The target was an IS30 family transposase from Bacillota, or possibly a single domain of it. Its binding site was mostly helical, mixing acidic and hydrophobic side chains with an arginine.

Target sequence: MIERLREEFGHWEFDLVIGSKTKDDNVLLTMLERKTREFLMIPVANKEASTISNALMSLRNRYIEHFDEVFKTITTDNGSGFADLSQIESVAKTLVYYAYLYTSCEKGSVERHNGLIRRFIPKGKRIDQFSIQAIADVETWCNSFPQKISDYRTPDELFEEELDKIYQLDVA

Starting design, a 79-residue minibinder: SLKKKIFELILKAIEGDKEAKKKLREIVKEKGLEYVFAVFIKEVRKKLEDIEDPKVRKAIENNLKSKAKVALFEVPANQ

This is the structural model for those sequences.
Amino acid sequence: MIERLREEFGHWEFDLVIGSKTKDDNVLLTMLERKTREFLMIPVANKEASTISNALMSLRNRYIEHFDEVFKTITTDNGSGFADLSQIESVAKTLVYYAYLYTSCEKGSVERHNGLIRRFIPKGKRIDQFSIQAIADVETWCNSFPQKISDYRTPDELFEEELDKIYQLDVA
Amino acid sequence: SLKKKIFELILKAIEGDKEAKKKLREIVKEKGLEYVFAVFIKEVRKKLEDIEDPKVRKAIENNLKSKAKVALFEVPANQ
């Protein structure tokens, strides 16, 4: 198996998690950073391309001038919900890749994490039945697991170290 | 200091204080949401230093981390 970009920070896999498959349900935008395995979940109103693109623009505002350092690349599948995602390239240095040219192993990490959250957000249940707090609790839970491959450090610990470098924050 | 102000404002915002949320919007506009969140977590860790059991420290930290995410996501940001 080809060594991934897990040794360099800033390479993300994006996916969508569907609840009840009805048009009026929320959808979860899930994002996995390959080096730290930091996992983000954002509930969005639907899977329309403009909705997903707007969510990415809102995410960009979390990082402001550091967005390009945190999100160097984004890899997604060819789903219609990601059709407008490359518009970020017009306002940022971030590059978007569509996975039709890549093997399934490039998507394996986000697929594994999406499977983990099903313990709390069962398949077939509506996403809009879960409060914003419940979704944030699941996200925090995913990022608090010690990982064998990182000498039992957690995704949050690794991600926070990378952000500390980028933001040049003192550790008190 | 700004770091201690951020800590107090986020705790108040977690409790639903609308004036704290308003003040946080101005700081988030200037510093960015991820900076504000990172400062909060570092201040939380300082406050928890006197708790001997590391499992208890992590449980409290994770609870506050999760609640801060919700409080900060309610701060409007224009696109």
């Amino acid at each position: 198996m080809i060594e991934r970009l897990r040794e360099e920070f800033g390479h993300w896999e994006f996916d969508l998690v569907i609840g009840s498959k009805t048009k009026d349900d929320n959808v979860l935008l899930t994002m996995l950073e390959r080096k730290t395995r930091e996992f983000l979940m954002i509930p969005v109103a639907n899977k329309e391309a403009s909705t997903i693109s707007n969510a990415l623009m809102s995410l960009r505002n979390r990082y402001i001038e550091h967005f390009d350092e945190v999100f160097k690349t984004i890899t997604t599948d060819n789903g219609s919900g990601f059709a407008d995602l490359s518009q970020i390239e017009s306002v940022a240095k971030t590059l978007v890749y569509y996975a039709y040219l890549y093997t399934s192993c490039e998507k394996g990490s986000v697929e594994r994490h999406n499977g983990l959250i099903r313990r709390f957000i069962p398949k077939g249940k509506r996403i809009d039945q879960f409060s914003i707090q419940a979704i944030a609790d699941v996200e925090t839970w995913c990022n608090s697991f010690p990982q064998k491959i990182s000498d039992y450090r957690t995704p949050d610990e690794l991600f926070e170290e990378e952000l500390d470098k980028i933001y040049q924050l003192d550790v008190a | 200091s700004l770091k201690k102000k951020i800590f107090e404002l986020i705790l108040k915002a977690i409790e639903g204080d609308k004036e704290a949320k308003k003040k946080l919007r101005e700081i988030v506009k200037e510093k960015g949401l991820e900076y504000v969140f990172a400062v909060f977590i570092k201040e939380v860790r300082k406050k928890l230093e006197d708790i001997e059991d590391p499992k208890v420290r992590k449980a409290i930290e994770n609870n506050l981390k999760s609640k801060a995410k919700v409080a900060l996501f309610e701060v409007p940001a224009n696109q």

All structures and effects on binding were computed from predicted complexes, and none was measured.

In the starting model, the binder met the target with its third and fourth helices. Helix 3 made backbone hydrogen bonds with target Arg62, rested against Tyr167 and Leu169, and formed salt bridges with Glu160 and Asp164. Helix 4 lay along target Ile132, Gln133, Asp137, Glu139 and Thr140, and also reached Asp156 and Glu160. Each variant was made from the best design so far, called the baseline, and mutations always refer to the binder.

With serine 66 changed to threonine, the complex was predicted to bind less tightly than the baseline. This helix 4 serine had hydrogen-bonded to target Gln133 and to both the side chain and backbone of Asp137. The variant could not be placed reliably, so its contacts were unknown. Threonine keeps the hydroxyl, but its branched side chain may have fitted poorly so close to the target.

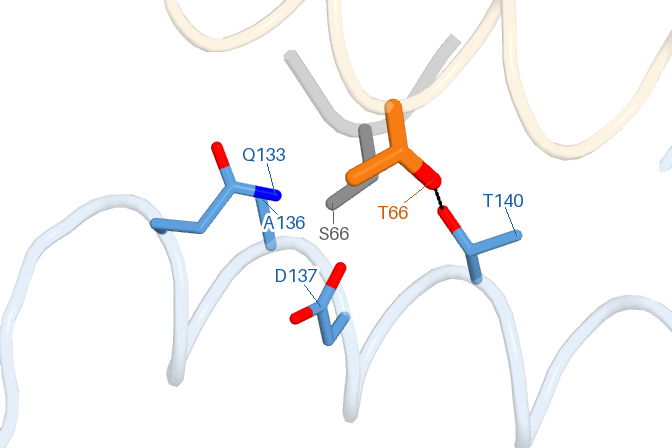
Serine 66 to threonine, with the old side chain in gray, the new one in orange, and target Gln133, Ala136, Asp137 and Thr140 in blue. In every panel, a dashed line is a polar contact in that particular model; a bond that most other predictions lack is treated as absent in the text.

Relative to the baseline, lysine 67 to alanine gave an equivalent predicted binder and was not kept. Either residue on helix 4 only grazed target Gln133, suggesting that the lysine contributed little. Next door, binder Ser66 traded its hydrogen bonds to Gln133 and the Asp137 backbone for one to target Thr140.

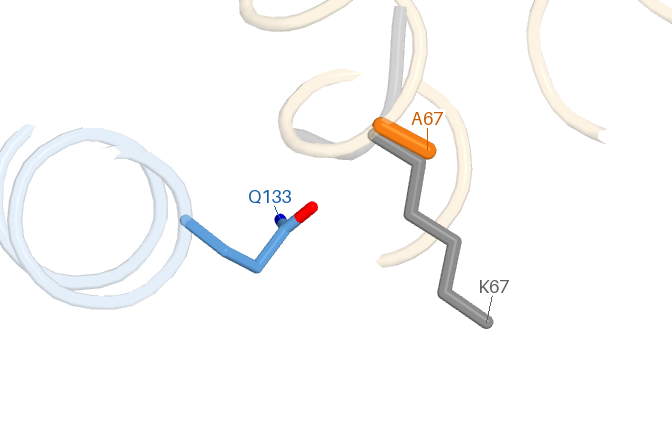
Lysine 67 to alanine, beside target Gln133.

When lysine 46 was mutated to methionine, predicted affinity decreased. The lysine, on helix 3, had leaned on target Ala172, and the variant yielded no dependable binding arrangement. Losing a positive charge near an acidic surface may have mattered, but the original contact did not explain the result.

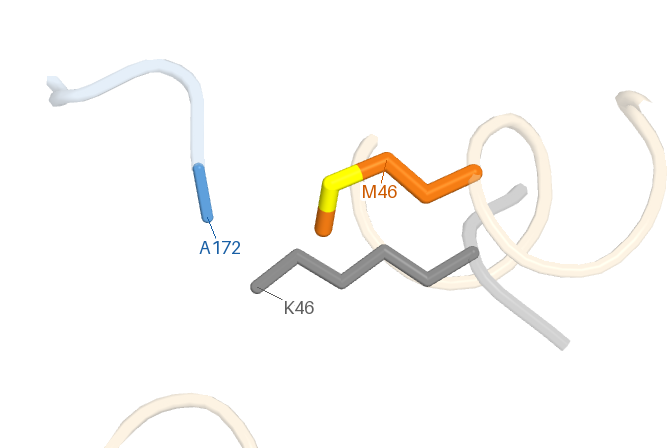
Lysine 46 to methionine, beside target Ala172.

The complex carrying isoleucine 41 to histidine and serine 66 to asparagine was modelled to bind about as tightly as the baseline, which stayed in place. On helix 3, the histidine lay against target Glu160, which isoleucine had only brushed. The asparagine hydrogen-bonded to target Asp137 and Thr140, apparently preserving the polar role of serine. Elsewhere, salt bridges to target Arg62 and Asp164 appeared and one to Asp156 vanished. The effects of the two mutations could not be separated.

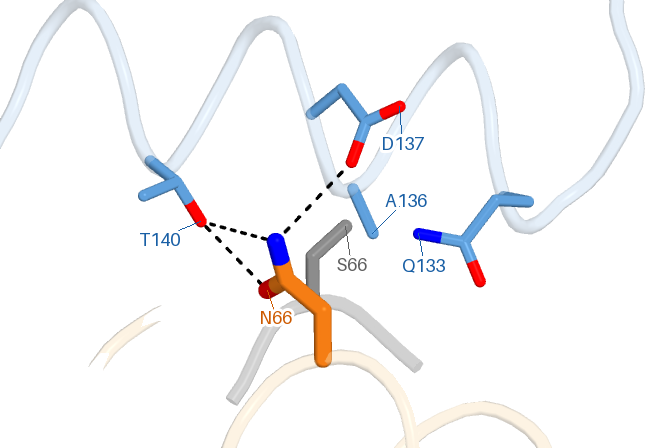
Serine 66 to asparagine, with target Gln133, Ala136, Asp137 and Thr140.

Alanine 38 to leucine made the design a better predicted binder, and it became the baseline. From helix 3, alanine had scarcely reached target Leu169, whereas leucine packed against Glu160, Leu163 and Leu169. Binder Glu34 also gained contact with Leu163. The larger aliphatic side chain probably covered hydrophobic surface that a methyl group had left open.

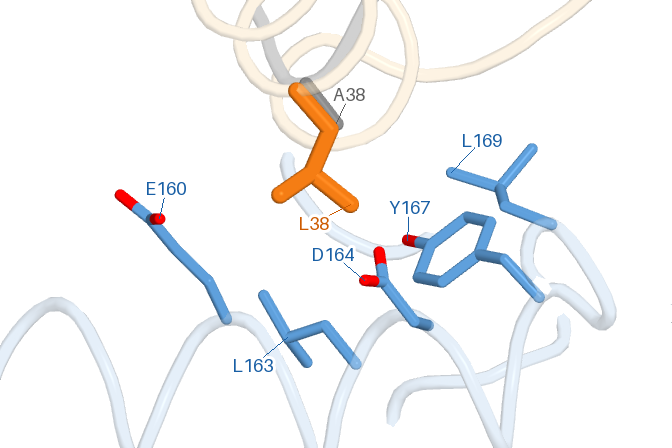
Alanine 38 to leucine, with target Glu160, Leu163, Asp164, Tyr167 and Leu169.

The computed affinity of the lysine 65 to arginine variant was maintained, leaving the baseline unchanged. Both side chains reached from helix 4 to form salt bridges with target Asp156 and Glu160, while packing shifted from Thr140 to Asp156. Binder Lys42 added a salt bridge with target Asp170. Either positive residue seemed able to serve the acidic pair.

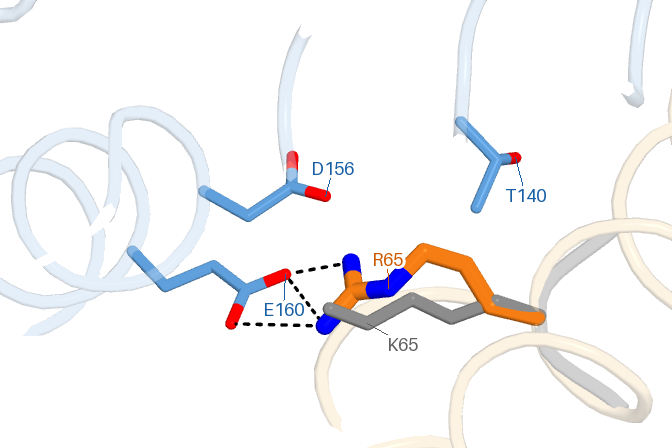
Lysine 65 to arginine, with target Thr140, Asp156 and Glu160.

With glutamate 34 mutated to tryptophan, the complex was expected to bind less tightly. The glutamate, on helix 3, had touched target Arg62, Tyr63 and Leu163 and shared a backbone-to-backbone hydrogen bond with Arg62. Tryptophan added contacts with target Phe159 and Tyr167 but lost those with Arg62, and binder Lys69 came away from target Ala136. The bulky ring may have displaced the backbone, costing more than its new packing returned.

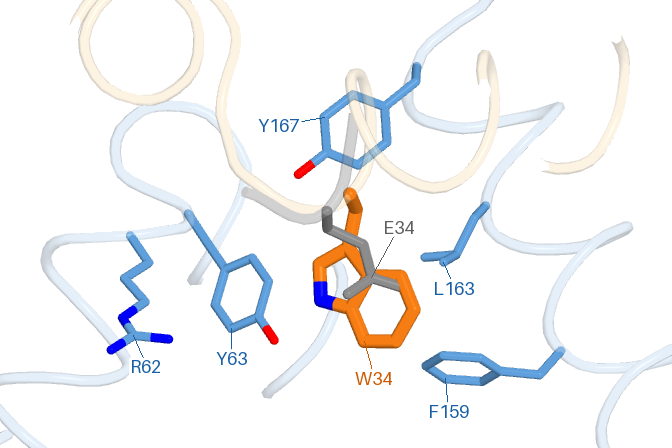
Glutamate 34 to tryptophan, with target Arg62, Tyr63, Phe159, Leu163 and Tyr167.

Against the baseline, valine 70 to histidine produced a far poorer predicted binder. The valine on helix 4 had nestled against target Ile132 and Gln133, and no trustworthy placement emerged for the variant. A larger, more polar ring plausibly did not fit a space suited to a compact hydrophobic group.

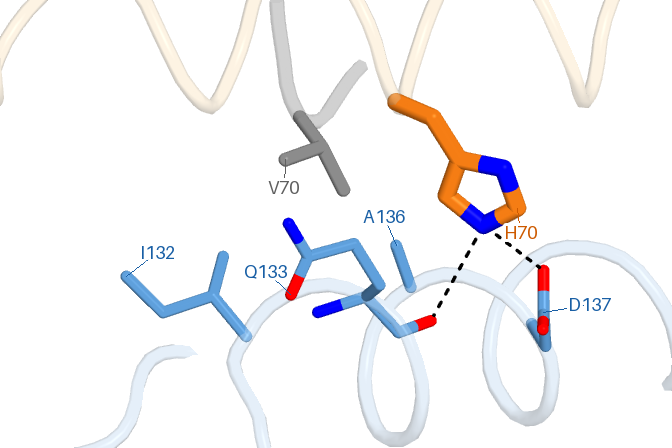
Valine 70 to histidine, with target Ile132, Gln133, Ala136 and Asp137.

For the variant combining lysine 65 to arginine with phenylalanine 73 to tryptophan, predicted affinity increased, and both mutations were carried forward. Arginine kept the salt bridges to target Asp156 and Glu160 and added packing against Asp156. Further along helix 4, phenylalanine had made no consistent contact in the baseline, while tryptophan reached target Ile42 and Ile132. The gain came despite binder Glu61 approaching the like-charged target Glu160. Since the arginine alone had been neutral, the larger ring or the combination was the likely cause.

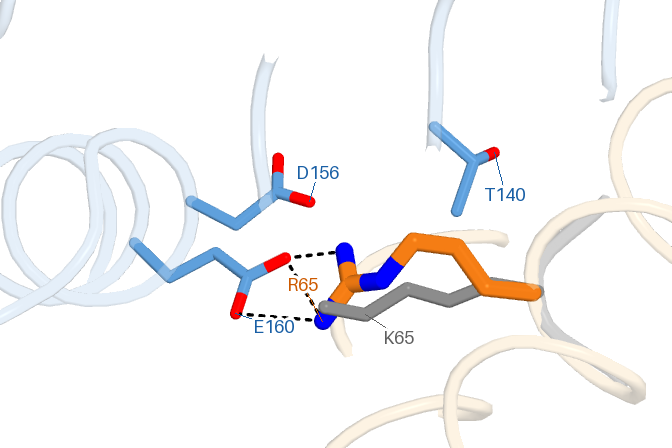
Lysine 65 to arginine, shown against target Thr140, Asp156 and Glu160.

The serine 66 to glycine complex was predicted to bind far less tightly than the new baseline. Serine had hydrogen-bonded to target Asp137, and without it the model found no convincing way to seat the binder. Glycine removes the hydroxyl and also tends to destabilize helices, so either effect could have contributed.

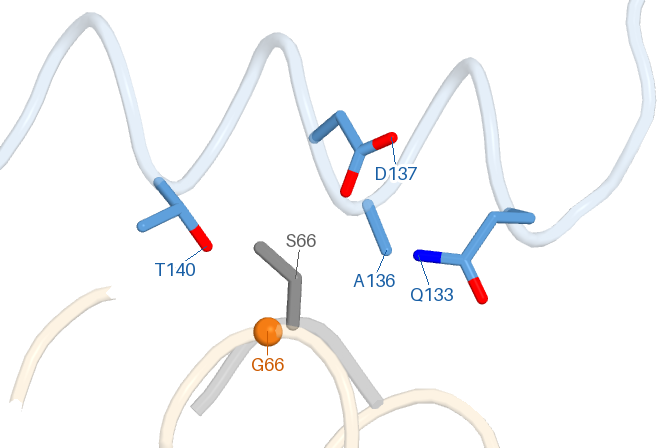
Serine 66 to glycine, with target Gln133, Ala136, Asp137 and Thr140.

Arginine 45 to lysine, together with tryptophan 73 to phenylalanine, gave an equivalent binder in the predictions, and neither was adopted. On helix 3, lysine preserved the salt bridge with target Glu160. Phenylalanine held on to target Ile132 but not Ile42, and binder Glu61 no longer sat close to Glu160. These changes may have offset each other, but the result cautioned against crediting tryptophan alone for the earlier gain.

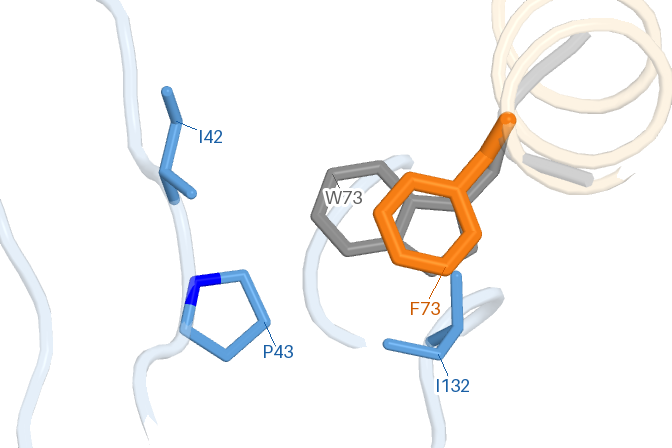
Tryptophan 73 to phenylalanine, with target Ile42, Pro43 and Ile132.

With glutamate 34 changed to alanine, modelled affinity increased, and this variant became the baseline. Alanine gave up a salt bridge with target Arg62 and contact with Leu163, but it kept the backbone hydrogen bond and packed against Arg62 and Tyr63. Taken with the tryptophan result at this position, this suggested that close backbone approach mattered more than side-chain reach. Alanine's preference for helices may also have helped.

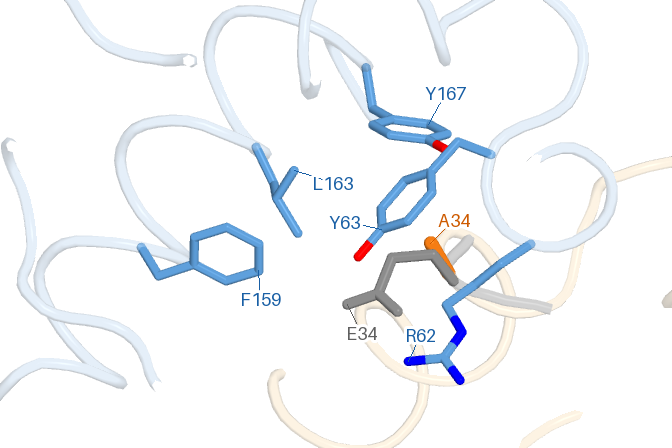
Glutamate 34 to alanine, with target Arg62, Tyr63, Phe159, Leu163 and Tyr167.

The complex with lysine 69 mutated to tyrosine was computed to bind far less tightly. From helix 4, lysine had lain across target Ala136, formed a salt bridge with Glu139 and hydrogen-bonded to Thr140. Tyrosine retained only the Ala136 contact. A rigid, neutral ring apparently could not replace a flexible chain ending in a positive charge.

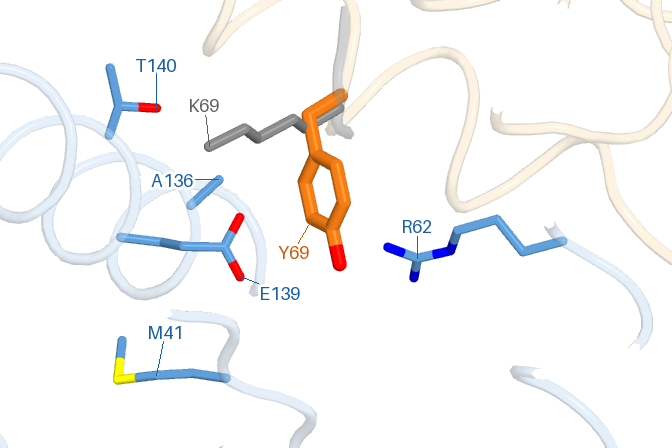
Lysine 69 to tyrosine, with target Met41, Arg62, Ala136, Glu139 and Thr140.

Relative to the baseline, tryptophan 73 to glutamate made a poorer predicted binder. The ring had rested on target Pro43 and Ile132, whereas glutamate formed a salt bridge with Arg62. Binder Lys42 also paired with target Asp170. The new charge pairs seemingly did not make up for the lost hydrophobic packing.

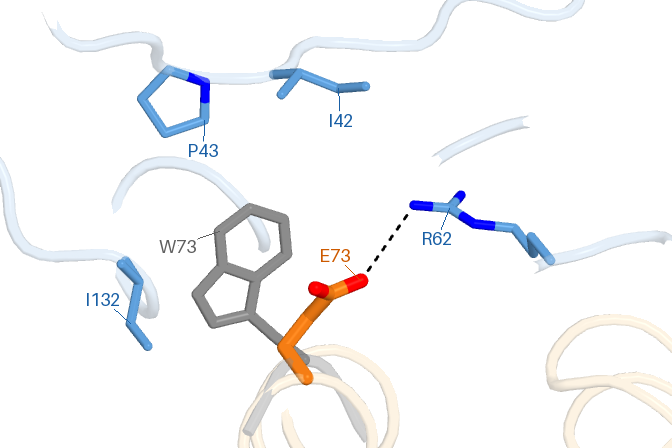
Tryptophan 73 to glutamate, with target Ile42, Pro43, Arg62 and Ile132.

The predicted affinity of the proline 76 to glutamate variant increased greatly, making it the baseline. Proline, late in helix 4, had had no lasting contact with the target. Glutamate lay against target Arg62 and formed a salt bridge with it, while binder Trp73 gained packing with target Ala136 and Glu139. Here Arg62 received an acidic partner without sacrificing the aromatic ring. Removing proline may also have made the helix more regular.

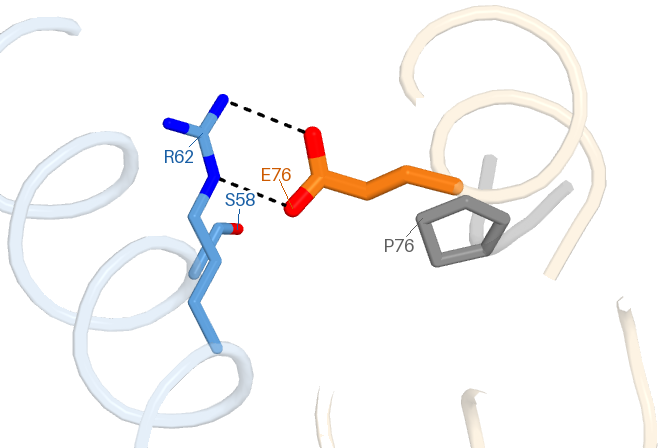
Proline 76 to glutamate, with target Ser58 and Arg62.

With isoleucine 41 changed to lysine, the complex was expected to bind about as tightly as the baseline, and the mutation was not retained. Lysine turned a marginal contact with target Glu160 into packing and a salt bridge. However, binder Lys42 lost packing with target Asp164, as did binder Arg65 with target Thr140 and Asp156. Glu160 already had positive partners, so another may have been redundant.

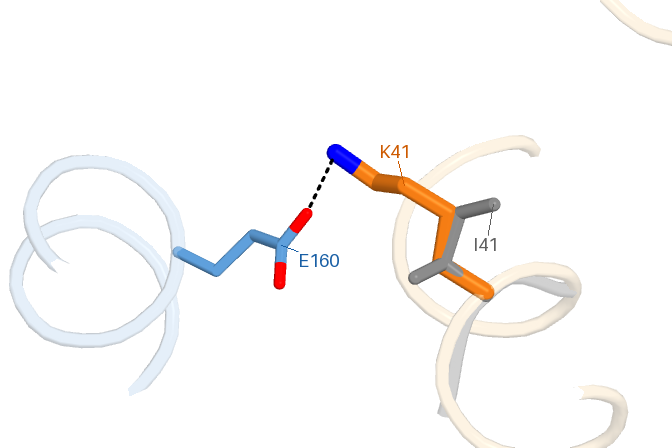
Isoleucine 41 to lysine, beside target Glu160.

Lysine 3 to arginine left an equivalent predicted binder and was not carried forward. From helix 1, lysine had just skimmed target Leu169, and arginine hydrogen-bonded to that residue's backbone. Binder Lys42 again lost packing with target Asp164. A hydrogen bond at the rim of the interface, where water competes, probably offered little.

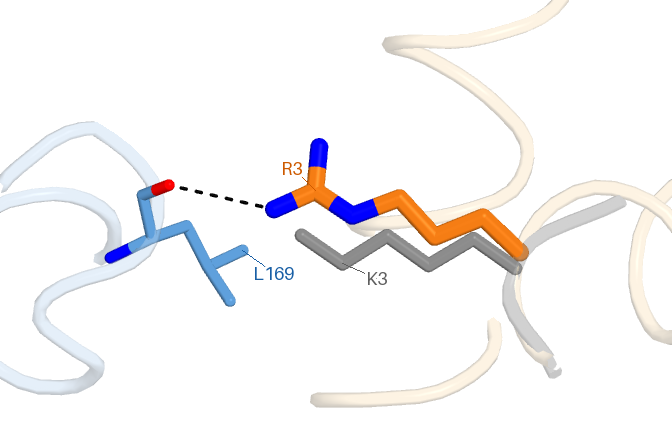
Lysine 3 to arginine, beside target Leu169.

For lysine 3 to proline combined with isoleucine 41 to methionine, computed affinity was maintained, and the baseline stood. Proline made no regular contact with the target, and methionine, like isoleucine, hardly reached target Glu160. Binder Leu38 gained contact with target Tyr167, while binder Lys42 lost packing with Asp164 and binder Glu61 drew near Glu160. Both mutated positions appeared peripheral.

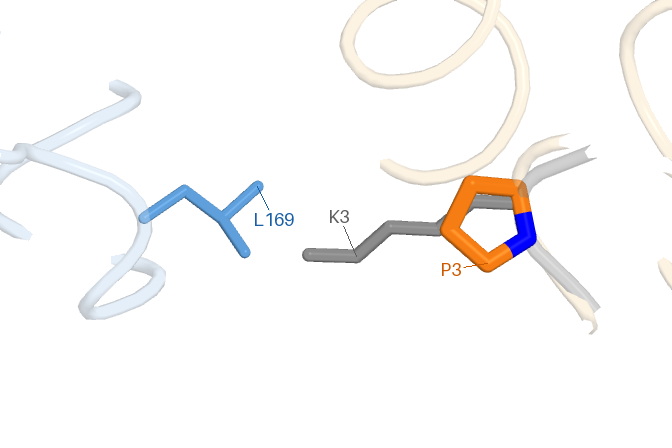
Lysine 3 to proline, beside target Leu169.

The best design overall carried glutamate 34 to alanine, alanine 38 to leucine, lysine 65 to arginine, phenylalanine 73 to tryptophan and proline 76 to glutamate. It was predicted to bind far better than the starting design, and its interface was modelled with confidence.

Final sequence: SLKKKIFELILKAIEGDKEAKKKLREIVKEKGLAYVFLVFIKEVRKKLEDIEDPKVRKAIENNLRSKAKVALWEVEANQ

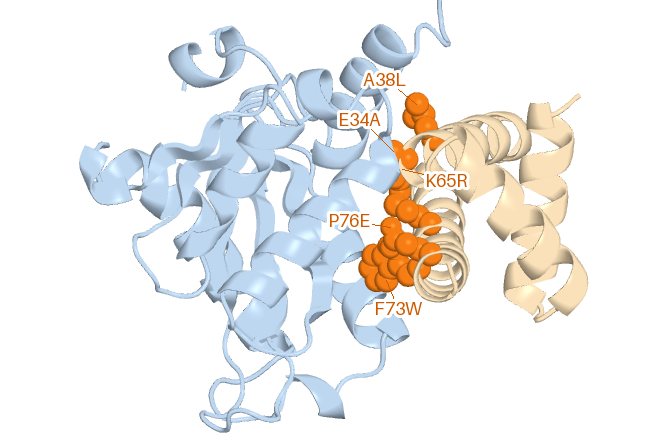
The whole final complex, with the target in pale blue, the binder in pale orange, and side chains that differ from the start as orange spheres.

On binder helix 3, the predictions favored a small residue at position 34, with the backbone at 33 and 34 hydrogen-bonded to target Arg62, and a leucine at 38 against target Leu163 and Leu169. Binder Tyr35 covered target Tyr167 and Leu169 alongside. Positive side chains at binder positions 42, 45 and 65 met target Asp164, Glu160 and Asp156, with lysine or arginine apparently acceptable at 45 and 65. Along helix 4, the predictions favored a small hydrogen-bonding residue at 66 for target Asp137, lysine at 69 for Glu139 and Thr140, compact valine at 70 and an aromatic ring at 73 for Ile132, and glutamate at 76 for Arg62.

They disfavored tryptophan at binder position 34, methionine at 46, glycine or threonine at 66, tyrosine at 69, histidine at 70 and glutamate at 73, while the mutations tried at 3, 41 and 67 made little difference. In general, they favored adding contacts from underused positions facing the site, provided the existing backbone hydrogen bonds and hydrophobic packing survived.